# Nanobody mutants against RecX

The target was the regulatory protein RecX from Bacteroidota, possibly a single domain of it.

Target sequence: MKLANWGVEPEKAQTILEHLEDENFLSEKRFAKMYTTSKVNQNKWGKVRIELELMKRNIPEKYISEAINEIDEEKYLKNFNVLVSFKSKESLDLNPLIRKQKIIAFLISKGYEEDYIQQNFHI

Starting nanobody, numbered sequentially along the chain: EVQLVESGGGLVQAGGSLRLSCAASGSISSIYNTGWYRQAPGKQRVVVASIGFDGSTEYSNSVKGRFTISRDNAKNTVYLQMNSLKPEDTAVYYCWLLKISGGGYWGQGTQVTVSS

All structures here were modelled, so every effect on binding is a prediction, not a measurement.

## The patch around target I108

I100F, in CDR3, was predicted to bind about as tightly as the parent, the best design so far. Binder I100 had packed against target I108 and E114, and phenylalanine kept only I108. Either hydrophobic side chain apparently served here, and the starting design remained the parent.

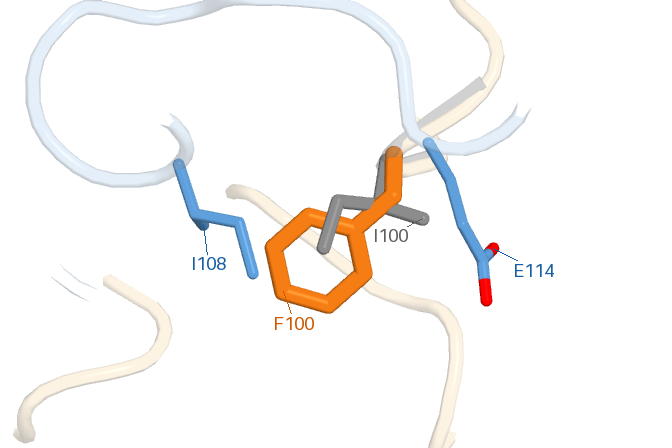
I100F beside target I108 and E114, with the old side chain gray, the new one orange and target residues blue, as in all close-ups. These views use one predicted model apiece and draw its polar contacts as dashes; the text goes by what most predictions agree on, which may be fewer bonds.

Per the model, F53S in CDR2 severely impaired recognition of the target. The binder's aromatic ring had rested on target I108 and S109, and the mutant could not be placed reliably. A small, polar serine was probably unable to cover that surface.

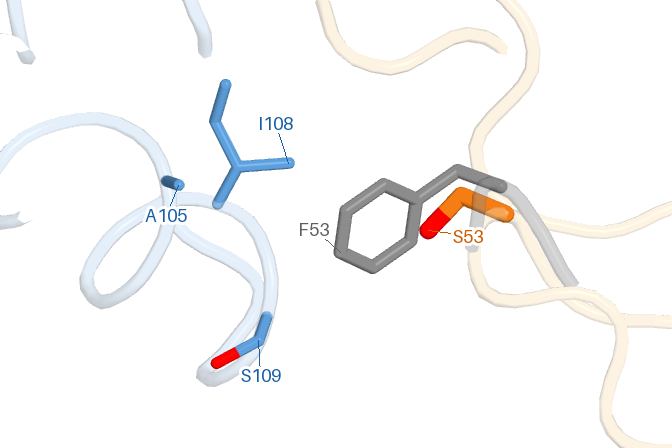
F53S with target A105, I108 and S109.

## CDR3 against target V48, E51 and L52

L98K greatly weakened predicted binding. Binder L98 had packed against target V48, E51 and L52, and the lysine mutant had no dependable pose. Although E51 offered an opposite charge, burying lysine beside valine and leucine was likely too costly.

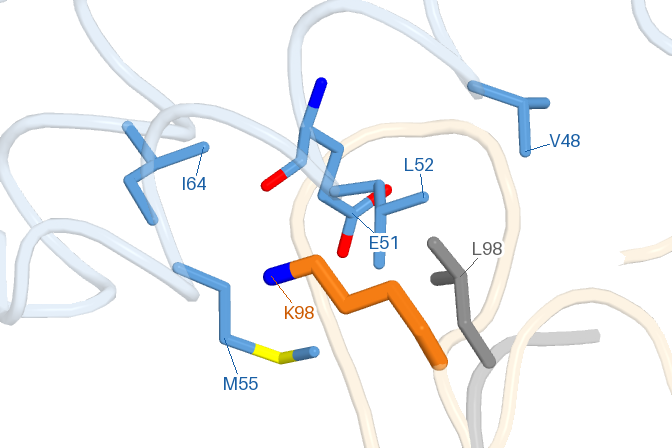
L98K laid onto the parent's pose, with target V48, E51, L52, M55 and I64.

Relative to the parent, L98G seemed to strongly disfavor complex formation, and the model settled on no clear arrangement. Glycine had no side chain to replace leucine's packing, which suggested that this space needed filling.

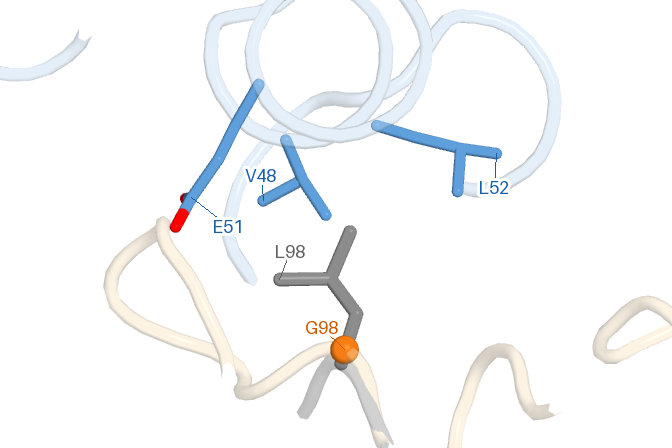
L98G laid onto the parent's pose, with target V48, E51 and L52.

## Across the three CDRs

Y32I in CDR1, together with S50Q in CDR2, was predicted to bind far more loosely. Binder Y32 had spanned target V48, R49, L52, I108 and G111, while binder S50 only grazed target K56. The mutant lacked a trustworthy pose. Losing the broad aromatic ring was a plausible cause, but the mutations were not tested separately.

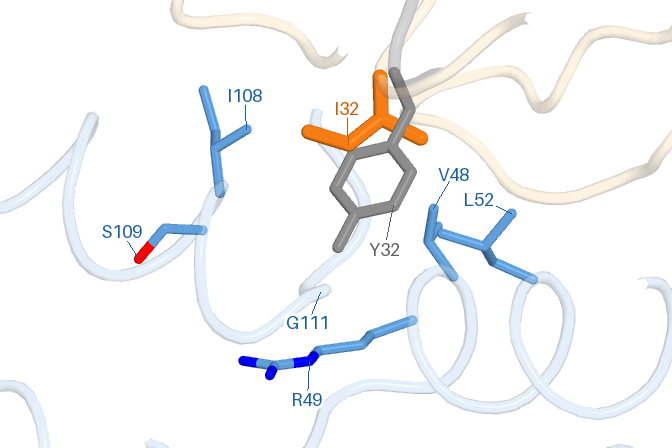
Y32I with target V48, R49, L52, I108, S109 and G111.

In the model, S101F in CDR3 badly impaired recognition. The binder's serine had just brushed target V48, E113 and E114, yet the mutant could not be docked with confidence. A bulky nonpolar ring may have suited this acidic edge poorly.

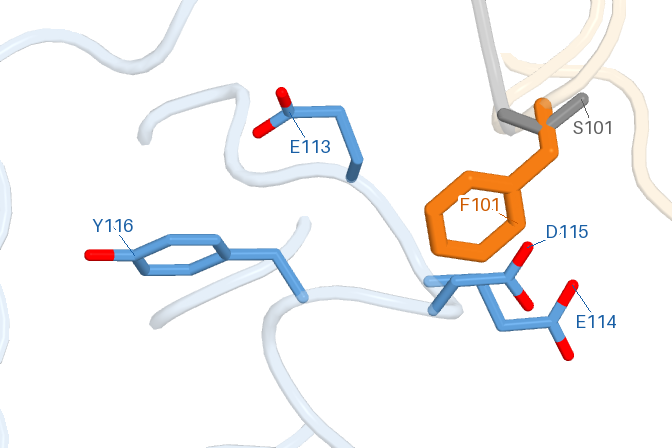
S101F laid onto the parent's pose, with target E113, E114, D115 and Y116.

E58D in CDR2 with L98P in CDR3 sharply reduced expected binding and left the pose uncertain. Binder E58 had formed a salt bridge with target K56, which the shorter aspartate might struggle to reach. Proline removed the leucine that lay against target V48, E51 and L52 and constrained the backbone. The other losses at binder position 98 made L98P a suspect, leaving the effect of E58D unknown.

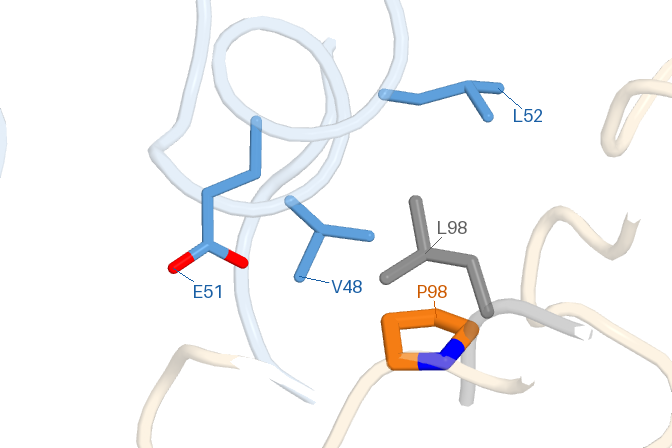
L98P with target V48, E51 and L52.

L98A seemed to make the modelled complex much less favorable. Alanine still reached target L52 but lost V48 and E51. Binder S50 gained a hydrogen bond to target K56, while binder E58 came close to the like-charged target E53. Together, the substitutions suggested that position 98 needed leucine's hydrophobic bulk.

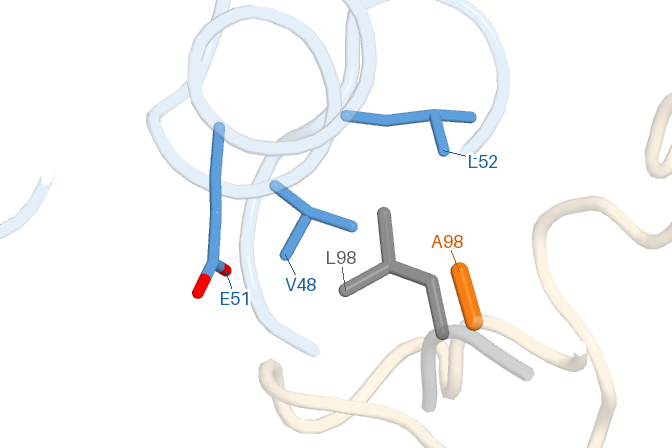
L98A with target V48, E51 and L52.

N33S, in CDR1, was predicted to bind more loosely than the parent. Both asparagine and serine packed against target L52, so the contacts did not explain the drop.

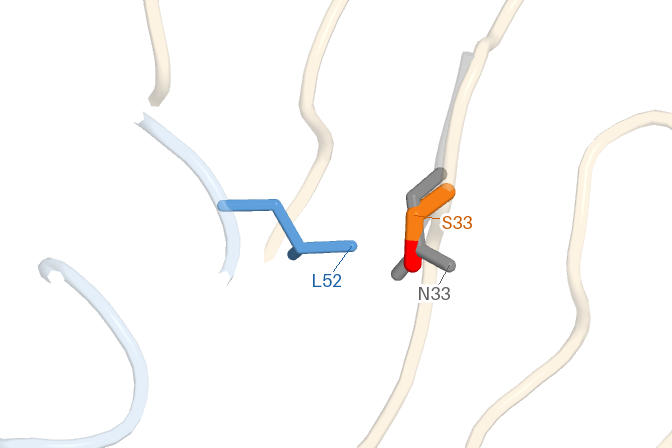
N33S with target L52.

## The CDR3 backbone near target E51

Per the model, G103N left recognition roughly intact, and the parent was kept. The glycine's backbone had hydrogen-bonded to target E51, whereas asparagine only skimmed target K2 in a shifted pose. Binder L98 lost its packing on E51, binder S50 gained a hydrogen bond to target K56, and binder E58 approached the acidic target E53. These changes may have offset one another.

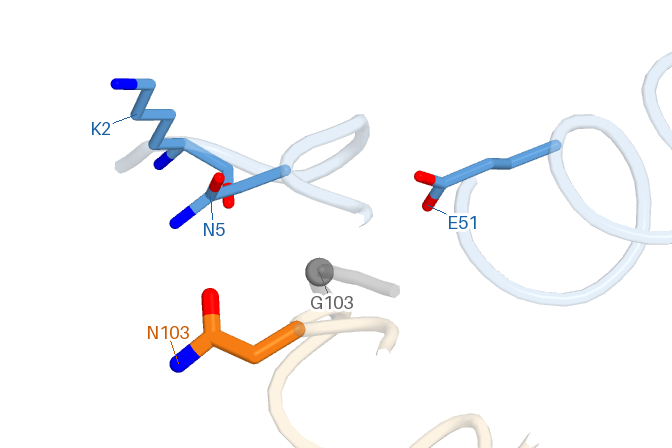
G103N with target K2, N5 and E51.

G103S improved predicted binding and became the parent. The serine made no lasting target contact, giving up the backbone bond to target E51. Again binder L98 lost E51 and binder S50 bonded to target K56. G103N had shown the same exchange without benefit, so that new bond alone did not account for the gain.

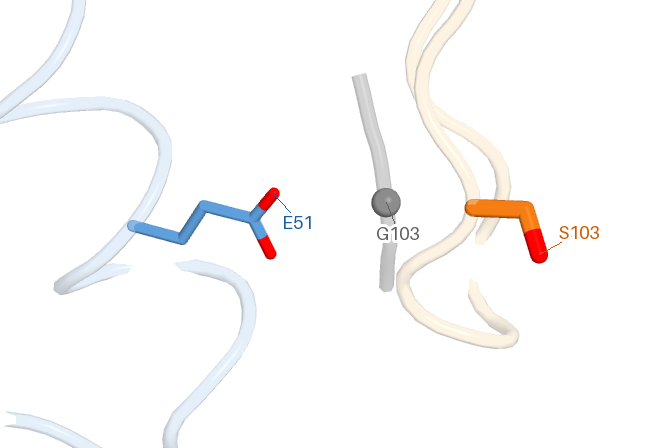
G103S with target E51.

Relative to this new parent, S101N with G104V, both in CDR3, seemed to strongly disfavor complex formation. Binder S101 had lightly touched target V48 and E113, and binder G104 had no persistent contact. No reliable pose emerged. The loop's shape may have been disturbed, but neither mutation could be singled out.

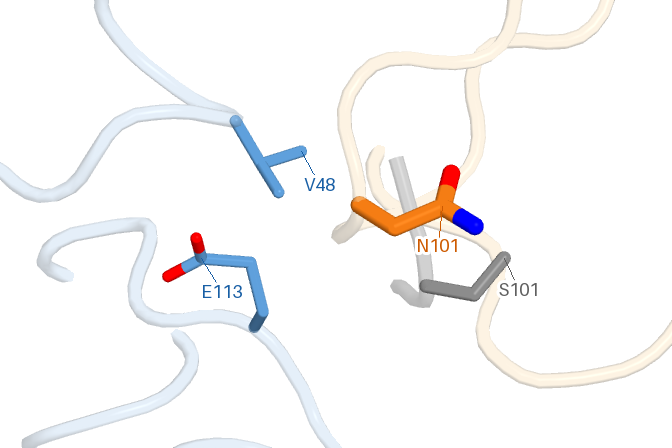
S101N laid onto the parent's pose, with target V48 and E113.

## Around target L52 and K56

N33E in CDR1 with I100L in CDR3 was predicted to bind far more weakly, with no convincing pose. Binder N33 had packed on target L52, and binder I100 on target I108 and E114. Placing a charge against L52 looked more disruptive than exchanging hydrophobic isomers, though the pair did not establish this.

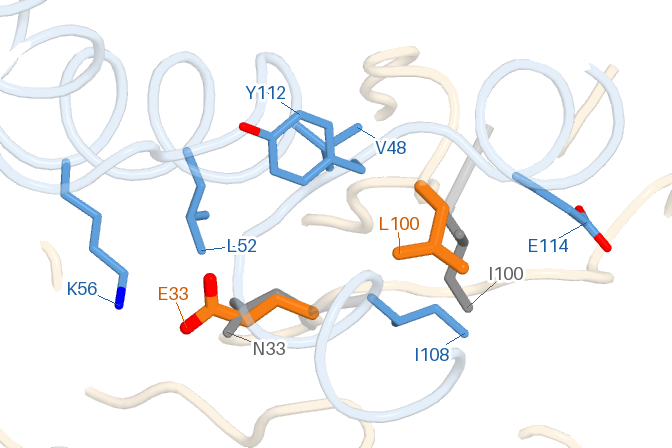
N33E and I100L laid onto the parent's pose, with target V48, L52, K56, I108, Y112 and E114.

According to the model, S50N impaired recognition. The binder's serine had hydrogen-bonded to target K56, which asparagine hardly reached, and binder V47 and W96 also lost their packing on that lysine. The larger side chain probably disturbed how K56 sat among them.

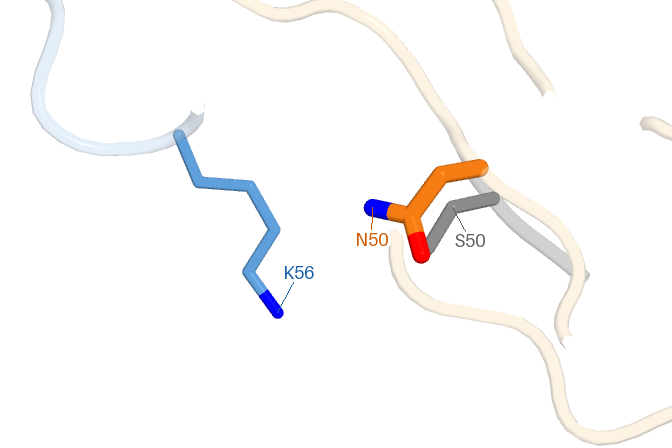
S50N with target K56.

N33G strengthened predicted binding and was carried forward alongside G103S. Glycine made only glancing contact with target L52, where asparagine had packed. Binder L98 regained target E51, and framework residues V46 and V47 engaged target N58 through packing and a backbone hydrogen bond, respectively. Meanwhile, the binder lost Y32's packing on target I108, R45's backbone bond to N58 and S50's bond to target K56. Since serine had fared worse at position 33, smaller was not simply better; glycine's backbone freedom may have let the interface resettle.

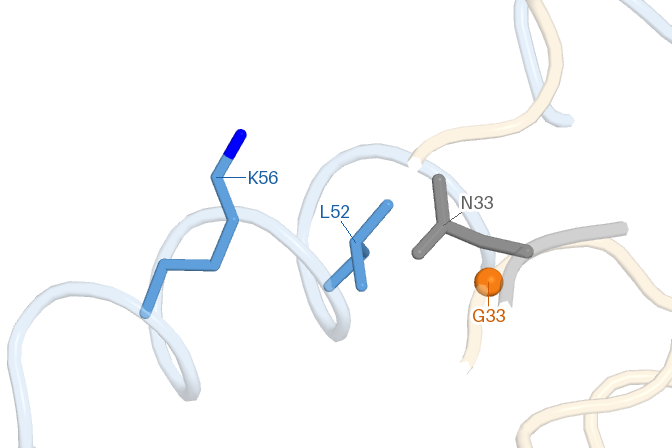
N33G with target L52 and K56.

## CDR3 between target D115 and M55

S101N with S103G, which restored the original glycine, seemed to favor the modelled complex and became the parent. Binder S101 had only brushed target V48, E113 and E114. Asparagine hydrogen-bonded to the backbones of E114 and D115, and both bonded to and packed against the D115 side chain. Binder G103 recovered the backbone bond to target E51 that serine had lacked.

Elsewhere, binder Y32 packed on target I108 and bonded to its backbone, and binder Y37 bonded to the backbone of target M55. The new V46 and V47 contacts with target N58 were lost, as was a backbone bond between binder I100 and target E114. An amide suited the acidic edge chemically, but the gain belonged to the pair of mutations.

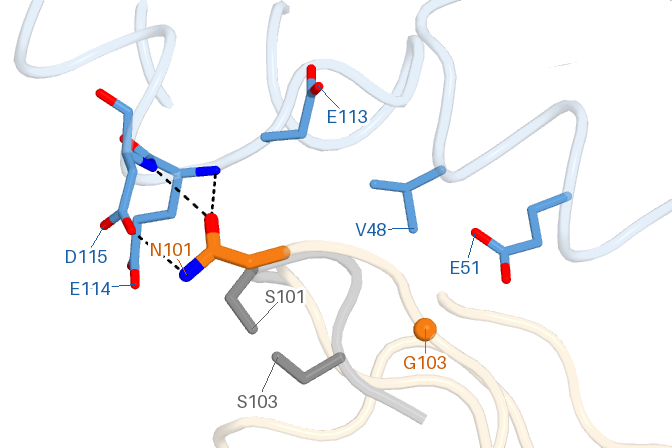
S101N and S103G with target V48, E51, E113, E114 and D115.

G104V was predicted to be indistinguishable from the parent and was not kept. Valine traded the glycine's backbone bond to target E51 for packing on target M55. Binder V47 gained packing on target K56 and a backbone bond to N58, while binder Y37 lost its packing on N58, R45 its backbone bond to N58, and Y32 its bond to target I108. N101 and V104 were thus tolerated together here, suggesting that their earlier failure depended on binder position 33, 103 or both.

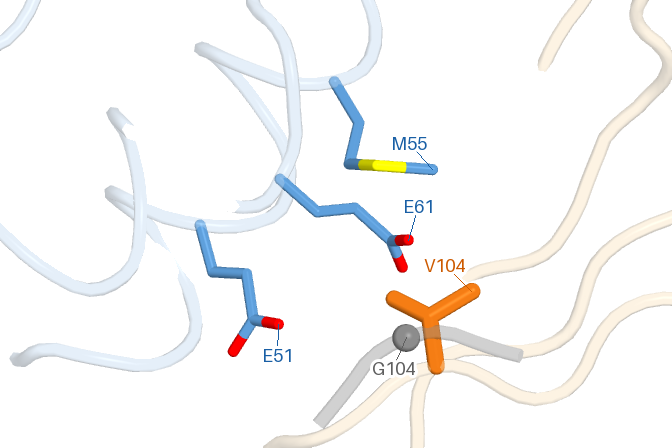
G104V with target E51, M55 and E61.

## The whole interface

The best design differed from the start by N33G and S101N. It was predicted to bind far better, with a confidently modelled interface.

Final sequence: EVQLVESGGGLVQAGGSLRLSCAASGSISSIYGTGWYRQAPGKQRVVVASIGFDGSTEYSNSVKGRFTISRDNAKNTVYLQMNSLKPEDTAVYYCWLLKINGGGYWGQGTQVTVSS

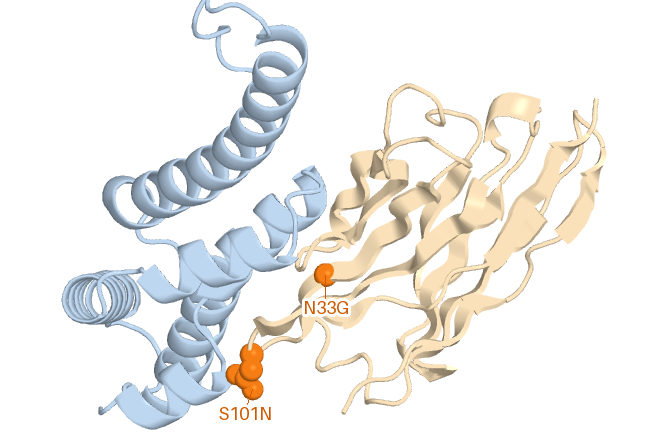
The final complex, with the target pale blue, the binder pale orange and side chains that differ from the start as orange spheres.

The predictions favored large hydrophobic or aromatic side chains over target V48, L52, M55 and I108. Binder L98 and F53 had the clearest support, with Y32 and W96 also packing broadly, while position 100 accepted isoleucine or phenylalanine.

Around this core, the favored design had asparagine at binder position 101 bonding to target E114 and D115, and glycines at 103 and 104 offering their backbones to target E51, although both glycines could be replaced in some backgrounds. Binder S50 and E58 met target K56 with packing and a salt bridge, and framework Y37, R45, V47 and W106 covered the region around target M55, N58 and E61. Glycine did best of the residues tried at binder position 33.

The predictions argued against shrinking or charging binder L98, replacing F53 with a small polar residue, putting a bulky ring at 101, enlarging S50 or placing serine at 33.